Scientist: An isoleucine on a target helix sits among the aromatic side chains of our nanobody. The target is a Methanobrevibacter protein adenylyltransferase, possibly just one domain of it.

Target: MIQVSPDEMEIIINIIQKHAKNCKVLIFGSRLKGNNKKFSDLDLAFICNEGLGLKRRINLDIKFEESDLPYKVDVVDYNEASKEFKKIIDEKNKKIWDNSG

Starting nanobody: EVQLQASGGGLVQAGGSLRLSCAASGRTSSIYFTAWFRQAPGKEREFVTAIEWSSGRTSYTDSVKGRFTISRDNAKNTVYLEMNSLKPEDTAVYYCATLVTIGIRYDGSPSLRYYWGQGTQVTVSS

Co-folded model of the target and the binder:
């Protein structure tokens, strides 16, 4: 149960398609749990073959910030996340994009 | 809170060089990276280059590779952009931005925020 509206999901997917098309993208954190915090950050983990990289990370950050989304989107490069953080992501997530081949 | 001051823009002929500076002040110990963006008239703001503060790792957009060099001076909290072999297509307002940690989230991950400097105009005439 994801607390993201259809219009918000369209914005998110369009940004992913443009800037990280060949990655797998997961929602994790508070919005996946549906815990009633409607202004919480949206947590996205990006799983890309050789990592997300600075260029894509920065482009994603900027495009999400410039978008009409009503919350902040936190972009996480899964490959550079700590073991503990990867465990949190792996424990509970929802895949929203996968064009990693 | 971090304040950024971008400078060094100007008018230069094609083939020429400029050096831009982005000086940071405030809570600079929490800087992750500094990036340069540019925006030409009628175009979207685009990524140019970035440098990761701790490692010195860099990234460049393809159109500037081999011509632009980003560097940092940690003692001065300043990032430089050396622009060589300038082309009319490089004409734009250049912005620096810095990503900083503003706290630690409940899961131990950093909470991050972008701070933006004022733009500096670069004009390359043919």
């Amino acid at each position: 149960m994801i607390q993201v509206s259809p219009d918000e999901m369209e914005i998110i997917i369009n940004i992913i398609q443009k800037h990280a098309k060949n990655c797998k993208v997961l929602i994790f954190g508070s919005r996946l749990k549906g815990n009633n915090k409607k202004f919480s950050d949206l947590d996205l983990a990006f799983i890309c073959n050789e990592g997300l990289g600075l260029k894509r990370r920065i482009n994603l950050d900027i495009k999400f910030e410039e978008s009409d989304l009503p919350y902040k989107v936190d972009v996480v490069d899964y490959n550079e996340a700590s073991k503990e953080f990867k465990k949190i992501i792996d424990e509970k997530n929802k895949k929203i994009w996968d064009n990693s081949g | 809170e971090v304040q950024l001051q971008a400078s060094g823009g100007g008018l230069v002929q094609a083939g020429g060089s400029l050096r831009l500076s982005c000086a940071a002040s405030g809570r600079t110990s929490s800087i992750y990276f500094t990036a340069w963006f540019r925006q030409a008239p009628g175009k979207e703001r685009e990524f140019v280059t970035a440098i990761e503060w701790s490692s010195g790792r860099t990234s460049y957009t393809d159109s500037v590779k081999g011509r632009f060099t980003i560097s940092r001076d940690n003692a001065k909290n300043t990032v430089y952009l050396e622009m060589n072999s300038l082309k009319p297509e490089d004409t734009a307002v250049y912005y620096c931005a810095t990503l900083v940690t503003i706290g630690i989230r409940y899961d131990g991950s950093p909470s991050l925020r972008y701070y933006w400097g004022q733009g500096t105009q670069v004009t390359v005439s043919s």

Colleague: That is target I58, between L54 and I62 on the helix. Numbering is sequential along each chain, without an antibody scheme. Every structure and binding effect here is computed, not measured. Each trial substitutes binder residues in the best design so far, the reference.

Scientist: F33 in CDR1 rests against target L54 and I58. If F33A were the only difference from the reference, would binding remain the same?

Colleague: No, it is predicted to increase, so this becomes the reference. Alanine only grazes L54, but the pose shifts: binder E52 meets L54 and binder L99 meets I58, while CDR3 loses contacts with target F85 and K72. Removing the ring may let the helix settle better.

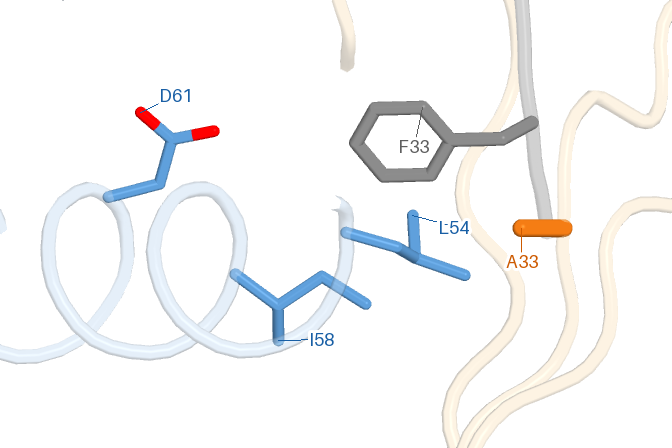
F33A near target L54, I58 and D61, with the old side chain gray, the new one orange and target residues blue. Here and below, any dashes link polar atoms that lie close in one sampled model; only those that persist from model to model count as bonds in the text.

Scientist: In CDR3, L99 touches target I58, while Y114 lies against target D61 and I62 and hydrogen-bonds to D61. Do L99I and Y114W leave the target bound more firmly?

Colleague: No, far less firmly by prediction, with no reliable pose. Tryptophan lacks tyrosine's hydroxyl and isoleucine branches nearer the backbone, so either could disturb the fit.

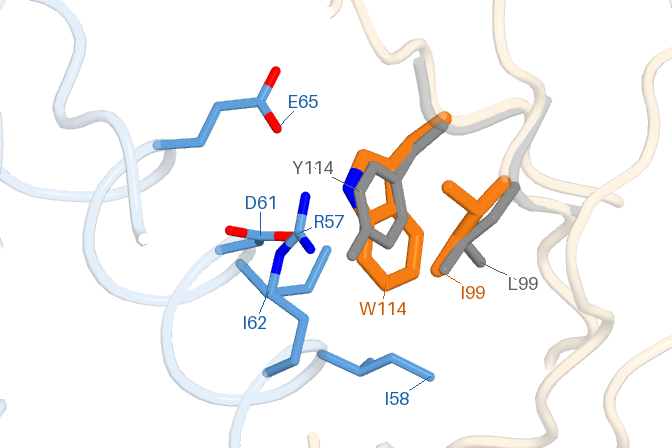
Y114W and L99I laid onto the earlier pose, near target I58, D61 and I62.

Scientist: Take Y114K alone, replacing that same tyrosine at target D61 and I62. Would you keep it or drop it?

Colleague: Drop it; predicted binding suffers. Lysine still touches both and forms a salt bridge with target E65, but the hydrogen bond to D61 disappears. The ring and hydroxyl apparently matter more than an added charge pair.

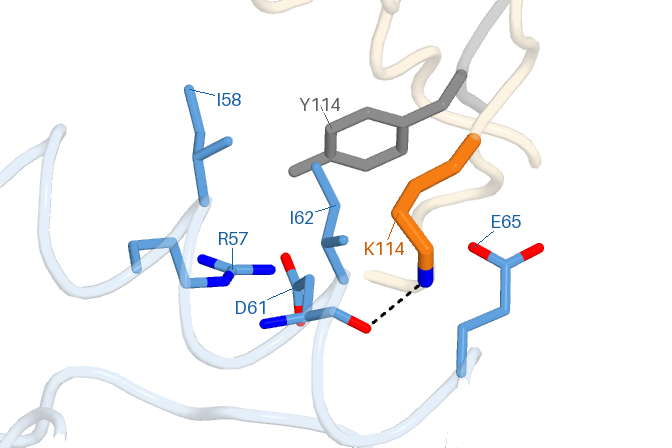
Y114K near target D61, I62 and E65.

Scientist: Next come L99A and P110L in CDR3. L99 contacts target I58, and P110 brushes target R57. Does the variant retain, exceed or fall short of the reference's binding?

Colleague: It far exceeds it in the prediction and becomes the reference. A99 has no lasting contact, while L110 makes a backbone hydrogen bond to target R57. Binder L112 now meets that arginine, and Y114 reaches target I58. Extra room and a freer backbone may help, though neither substitution is tested alone.

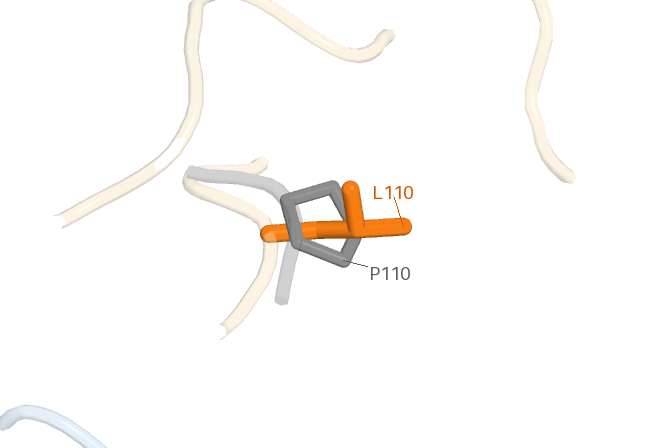
P110L, with no target residue close enough to be drawn.

Scientist: CDR3's D107 leans on target F85, and L112 on target R57. With D107R and L112K, should we expect improvement?

Colleague: No, expect no meaningful change, so the reference stays. The pose shifts, R107 skims F85, and K112 gains a salt bridge with target D61 and a backbone hydrogen bond to target K72. Burying charges costs hydration, which may offset the gain.

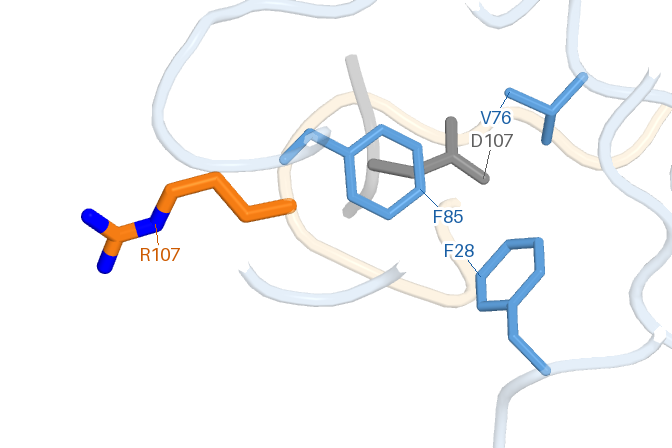
D107R near target F28, V76 and F85.

Scientist: CDR3's R105 forms a salt bridge with target D74 and a hydrogen bond to the target V75 backbone, but lies near the target's positive R57 and K72. Y114 covers target I58, D61 and I62. With R105A and Y114N, would binding remain the same?

Colleague: No, it is predicted to fall sharply, leaving no dependable pose. Asparagine is probably too short and polar to replace the tyrosine, but this pair cannot apportion the blame.

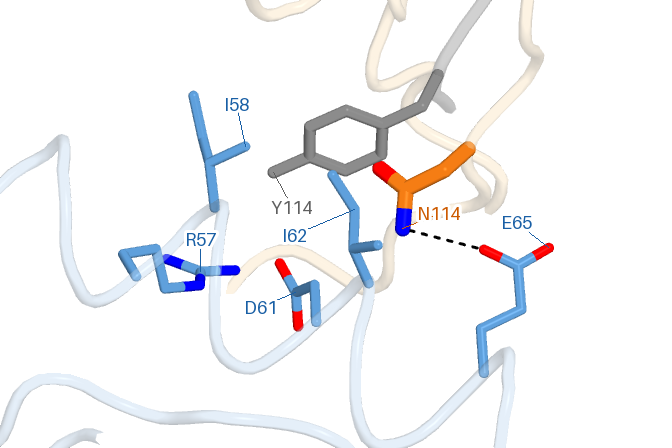
Y114N near target I58, D61 and I62.

Scientist: I51 in CDR2 grazes target L54, and S111 in CDR3 grazes target K72. I'm curious whether I51Q with S111T holds the target more firmly.

Colleague: No, about as firmly in the model. Both new residues remain marginal contacts, which may explain the tolerance.

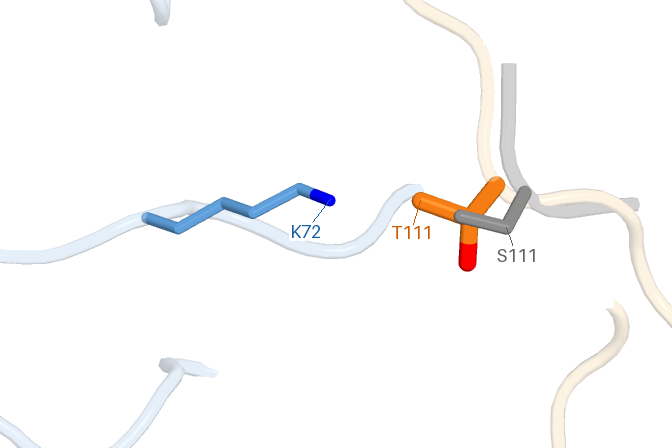
S111T near target K72.

Scientist: What about D107E and L112P, replacing the contacts with target F85 and R57? Keep or drop?

Colleague: Either way; predicted binding hardly shifts, and the reference stands. E107 lightly touches target F85 and I88, and P112 target D61 and K72. Neither original side chain seems indispensable.

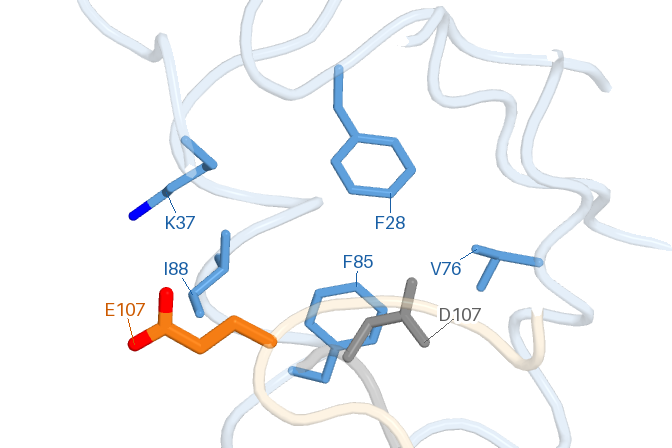
D107E near target F28, F85 and I88.

Scientist: E52 in CDR2 rests on target L54, and R105 pairs with target D74. Does E52P with R105F retain, exceed or fall short of the reference's binding?

Colleague: It is predicted to fall short. P52 scarcely reaches L54, and F105 lies against D74 without the salt bridge or the hydrogen bond to target V75. Proline may distort CDR2, or a nonpolar ring may suit the aspartate poorly.

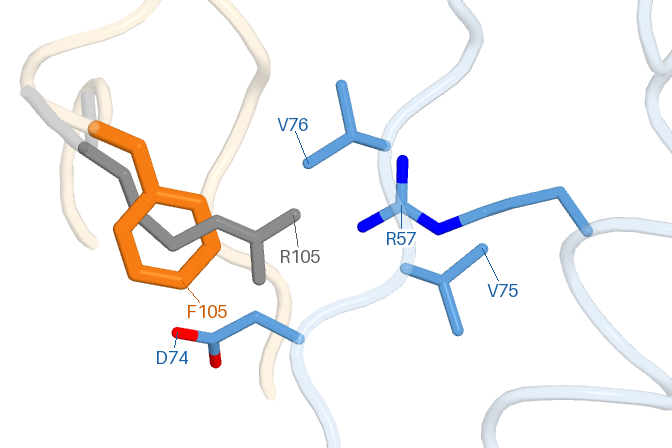
R105F near target R57, D74 and V75.

Scientist: S109 in CDR3 brushes target V75 and V76, and L112 meets target R57. Should we expect S109L with L112Y to improve the binder?

Colleague: No, expect about the same binding. L109 settles against target V76 and F85, while Y112 keeps the arginine contact and adds a backbone hydrogen bond to target K72. Binder R105 loses its bond to V75, so gains and losses may cancel.

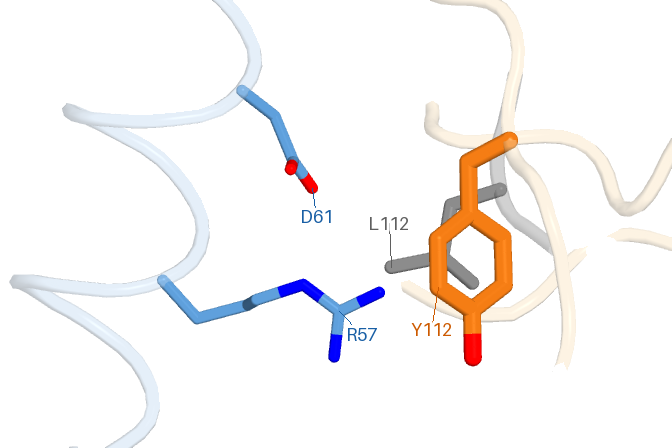
L112Y near target R57 and D61.

Scientist: E52 touches target L54, and D107 target F85. If E52D and D107G were the only differences, would binding remain the same?

Colleague: Yes, roughly, according to the prediction. Both contacts fade, while binder R105 gains salt bridges with target D41 and D43, and binder Y106 reaches target I88. These may compensate.

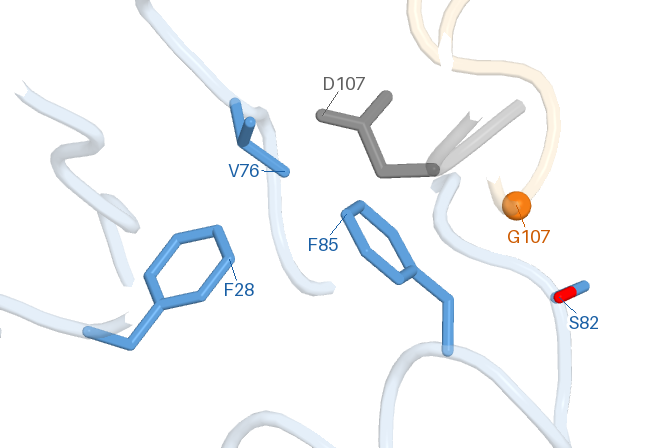
D107G near target F28, S82 and F85.

Scientist: Do R105K and Y114N, replacing the partners of target D74 and D61, leave the target bound more firmly?

Colleague: No, much less firmly in the model, without a trustworthy pose. Keeping a positive charge at 105 does not rescue Y114N. Every variant lacking the tyrosine fares worse, which points to that loss as the likely cause.

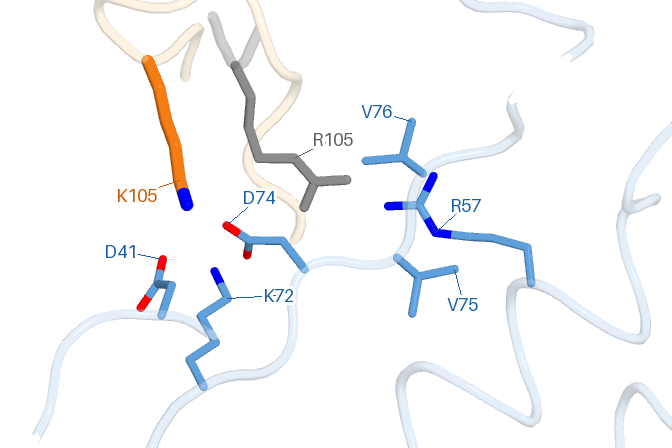
R105K laid onto the earlier pose, near target R57, K72 and D74.

Scientist: A35 in CDR1 contacts target I58, and L110 has its backbone bond to target R57. Would you keep A35L with L110I?

Colleague: Drop it; computed binding suffers. Both interactions survive, though binder A50 loses target L54. Leucine may crowd the helix, or isoleucine may strain the loop; the contacts don't settle it.

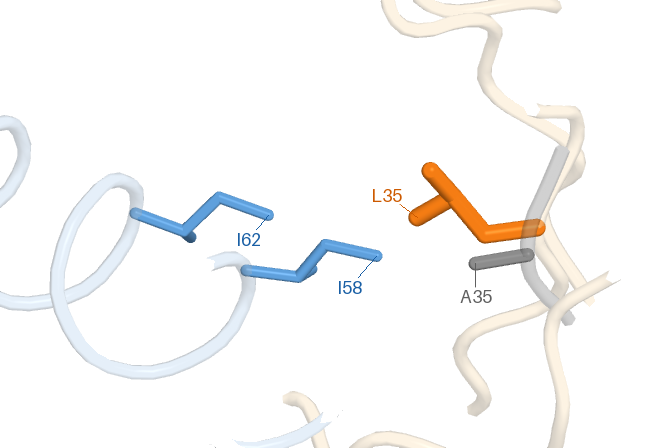
A35L near target I58 and I62.

Scientist: R105 bonds to target D74 and V75 beside positive target residues, and D107 touches target F85. Does R105P with D107P retain, exceed or fall short of the reference's binding?

Colleague: It is predicted to exceed it, becoming the reference. P105 only grazes D74, and P107 target S82 and F85. Elsewhere, binder R57 pairs with target E80, binder S59 meets target L54, and binder I102 meets target K72. The prolines may stiffen CDR3 into a suitable shape. Relieved repulsion could contribute, but the R105F variant also removes that charge and fares worse.

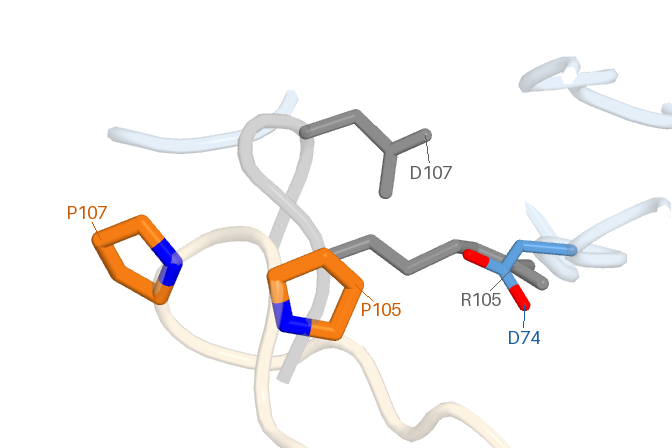
R105P and D107P near target D74, with the old binder laid onto the new pose.

Scientist: E52 rests on target L54, and CDR3's Y106 on target F28 and F85. If we introduce E52L and Y106L, should we expect improvement?

Colleague: No, expect a steep decline, with no convincing pose. Losing the ring between two phenylalanines is a plausible cause, though E52L could contribute.

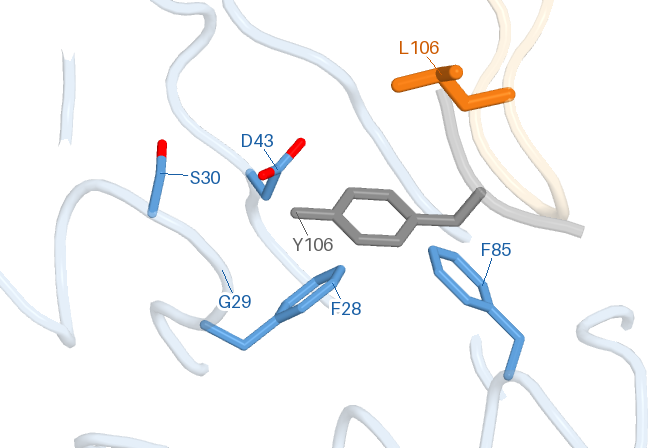
Y106L near target F28, D43 and F85.

Scientist: S111 now hydrogen-bonds to target D74, while L112 touches target R57 and has a backbone bond to target K72. With S111G and L112I, would binding remain the same?

Colleague: No, it is predicted to decrease. Both hydrogen bonds vanish, leaving only glancing contacts. Position 112 tolerates varied residues in earlier references, so I suspect the missing serine hydroxyl, although that isn't isolated.

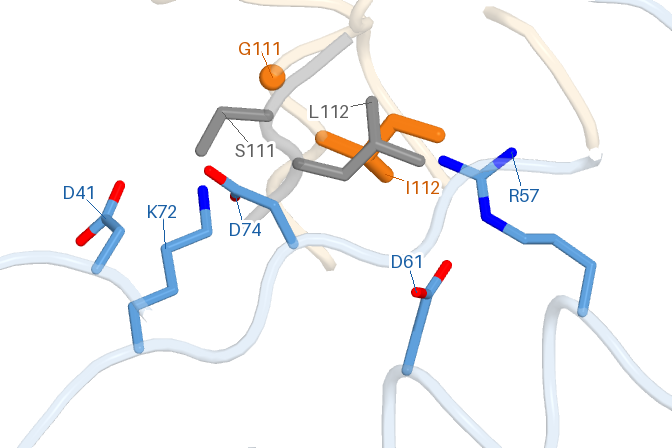
S111G and L112I near target R57, K72 and D74.

Scientist: Which design comes out best?

Colleague: The one carrying F33A, L99A, P110L, R105P and D107P. Its predicted binding is far better than the start's, with a confidently modelled interface.

Final nanobody: EVQLQASGGGLVQAGGSLRLSCAASGRTSSIYATAWFRQAPGKEREFVTAIEWSSGRTSYTDSVKGRFTISRDNAKNTVYLEMNSLKPEDTAVYYCATAVTIGIPYPGSLSLRYYWGQGTQVTVSS

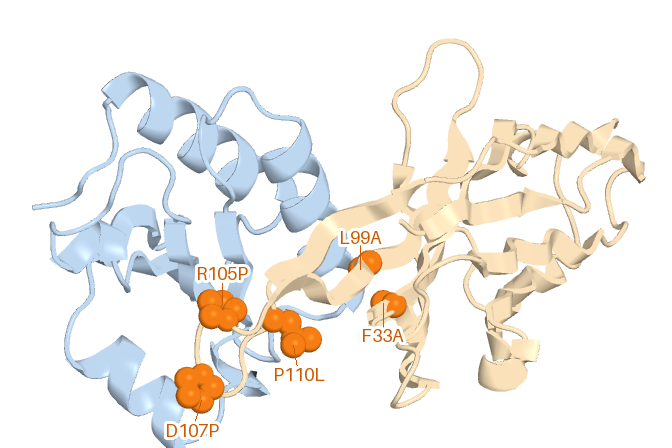
The final complex, with the target pale blue, the binder pale orange and side chains that differ from the start as orange spheres.

Scientist: So what does this target want?

Colleague: The predictions favor aromatic cover for the target helix around I58 and I62, from binder F37, F47, W116 and Y114, which also hydrogen-bonds to target D61. They favor a small residue at binder 33 and, less certainly, at 35 and 99. In CDR3, they favor tyrosine at 106 against target F28 and F85, leucine at 110, a hydroxyl at 111 for target D74, and prolines together at 105 and 107. Binder R45 and R57 supply salt bridges to target E66 and E80, though neither is tested. Avoid replacing Y114, be wary of crowding I58, and don't assume that another salt bridge improves predicted binding.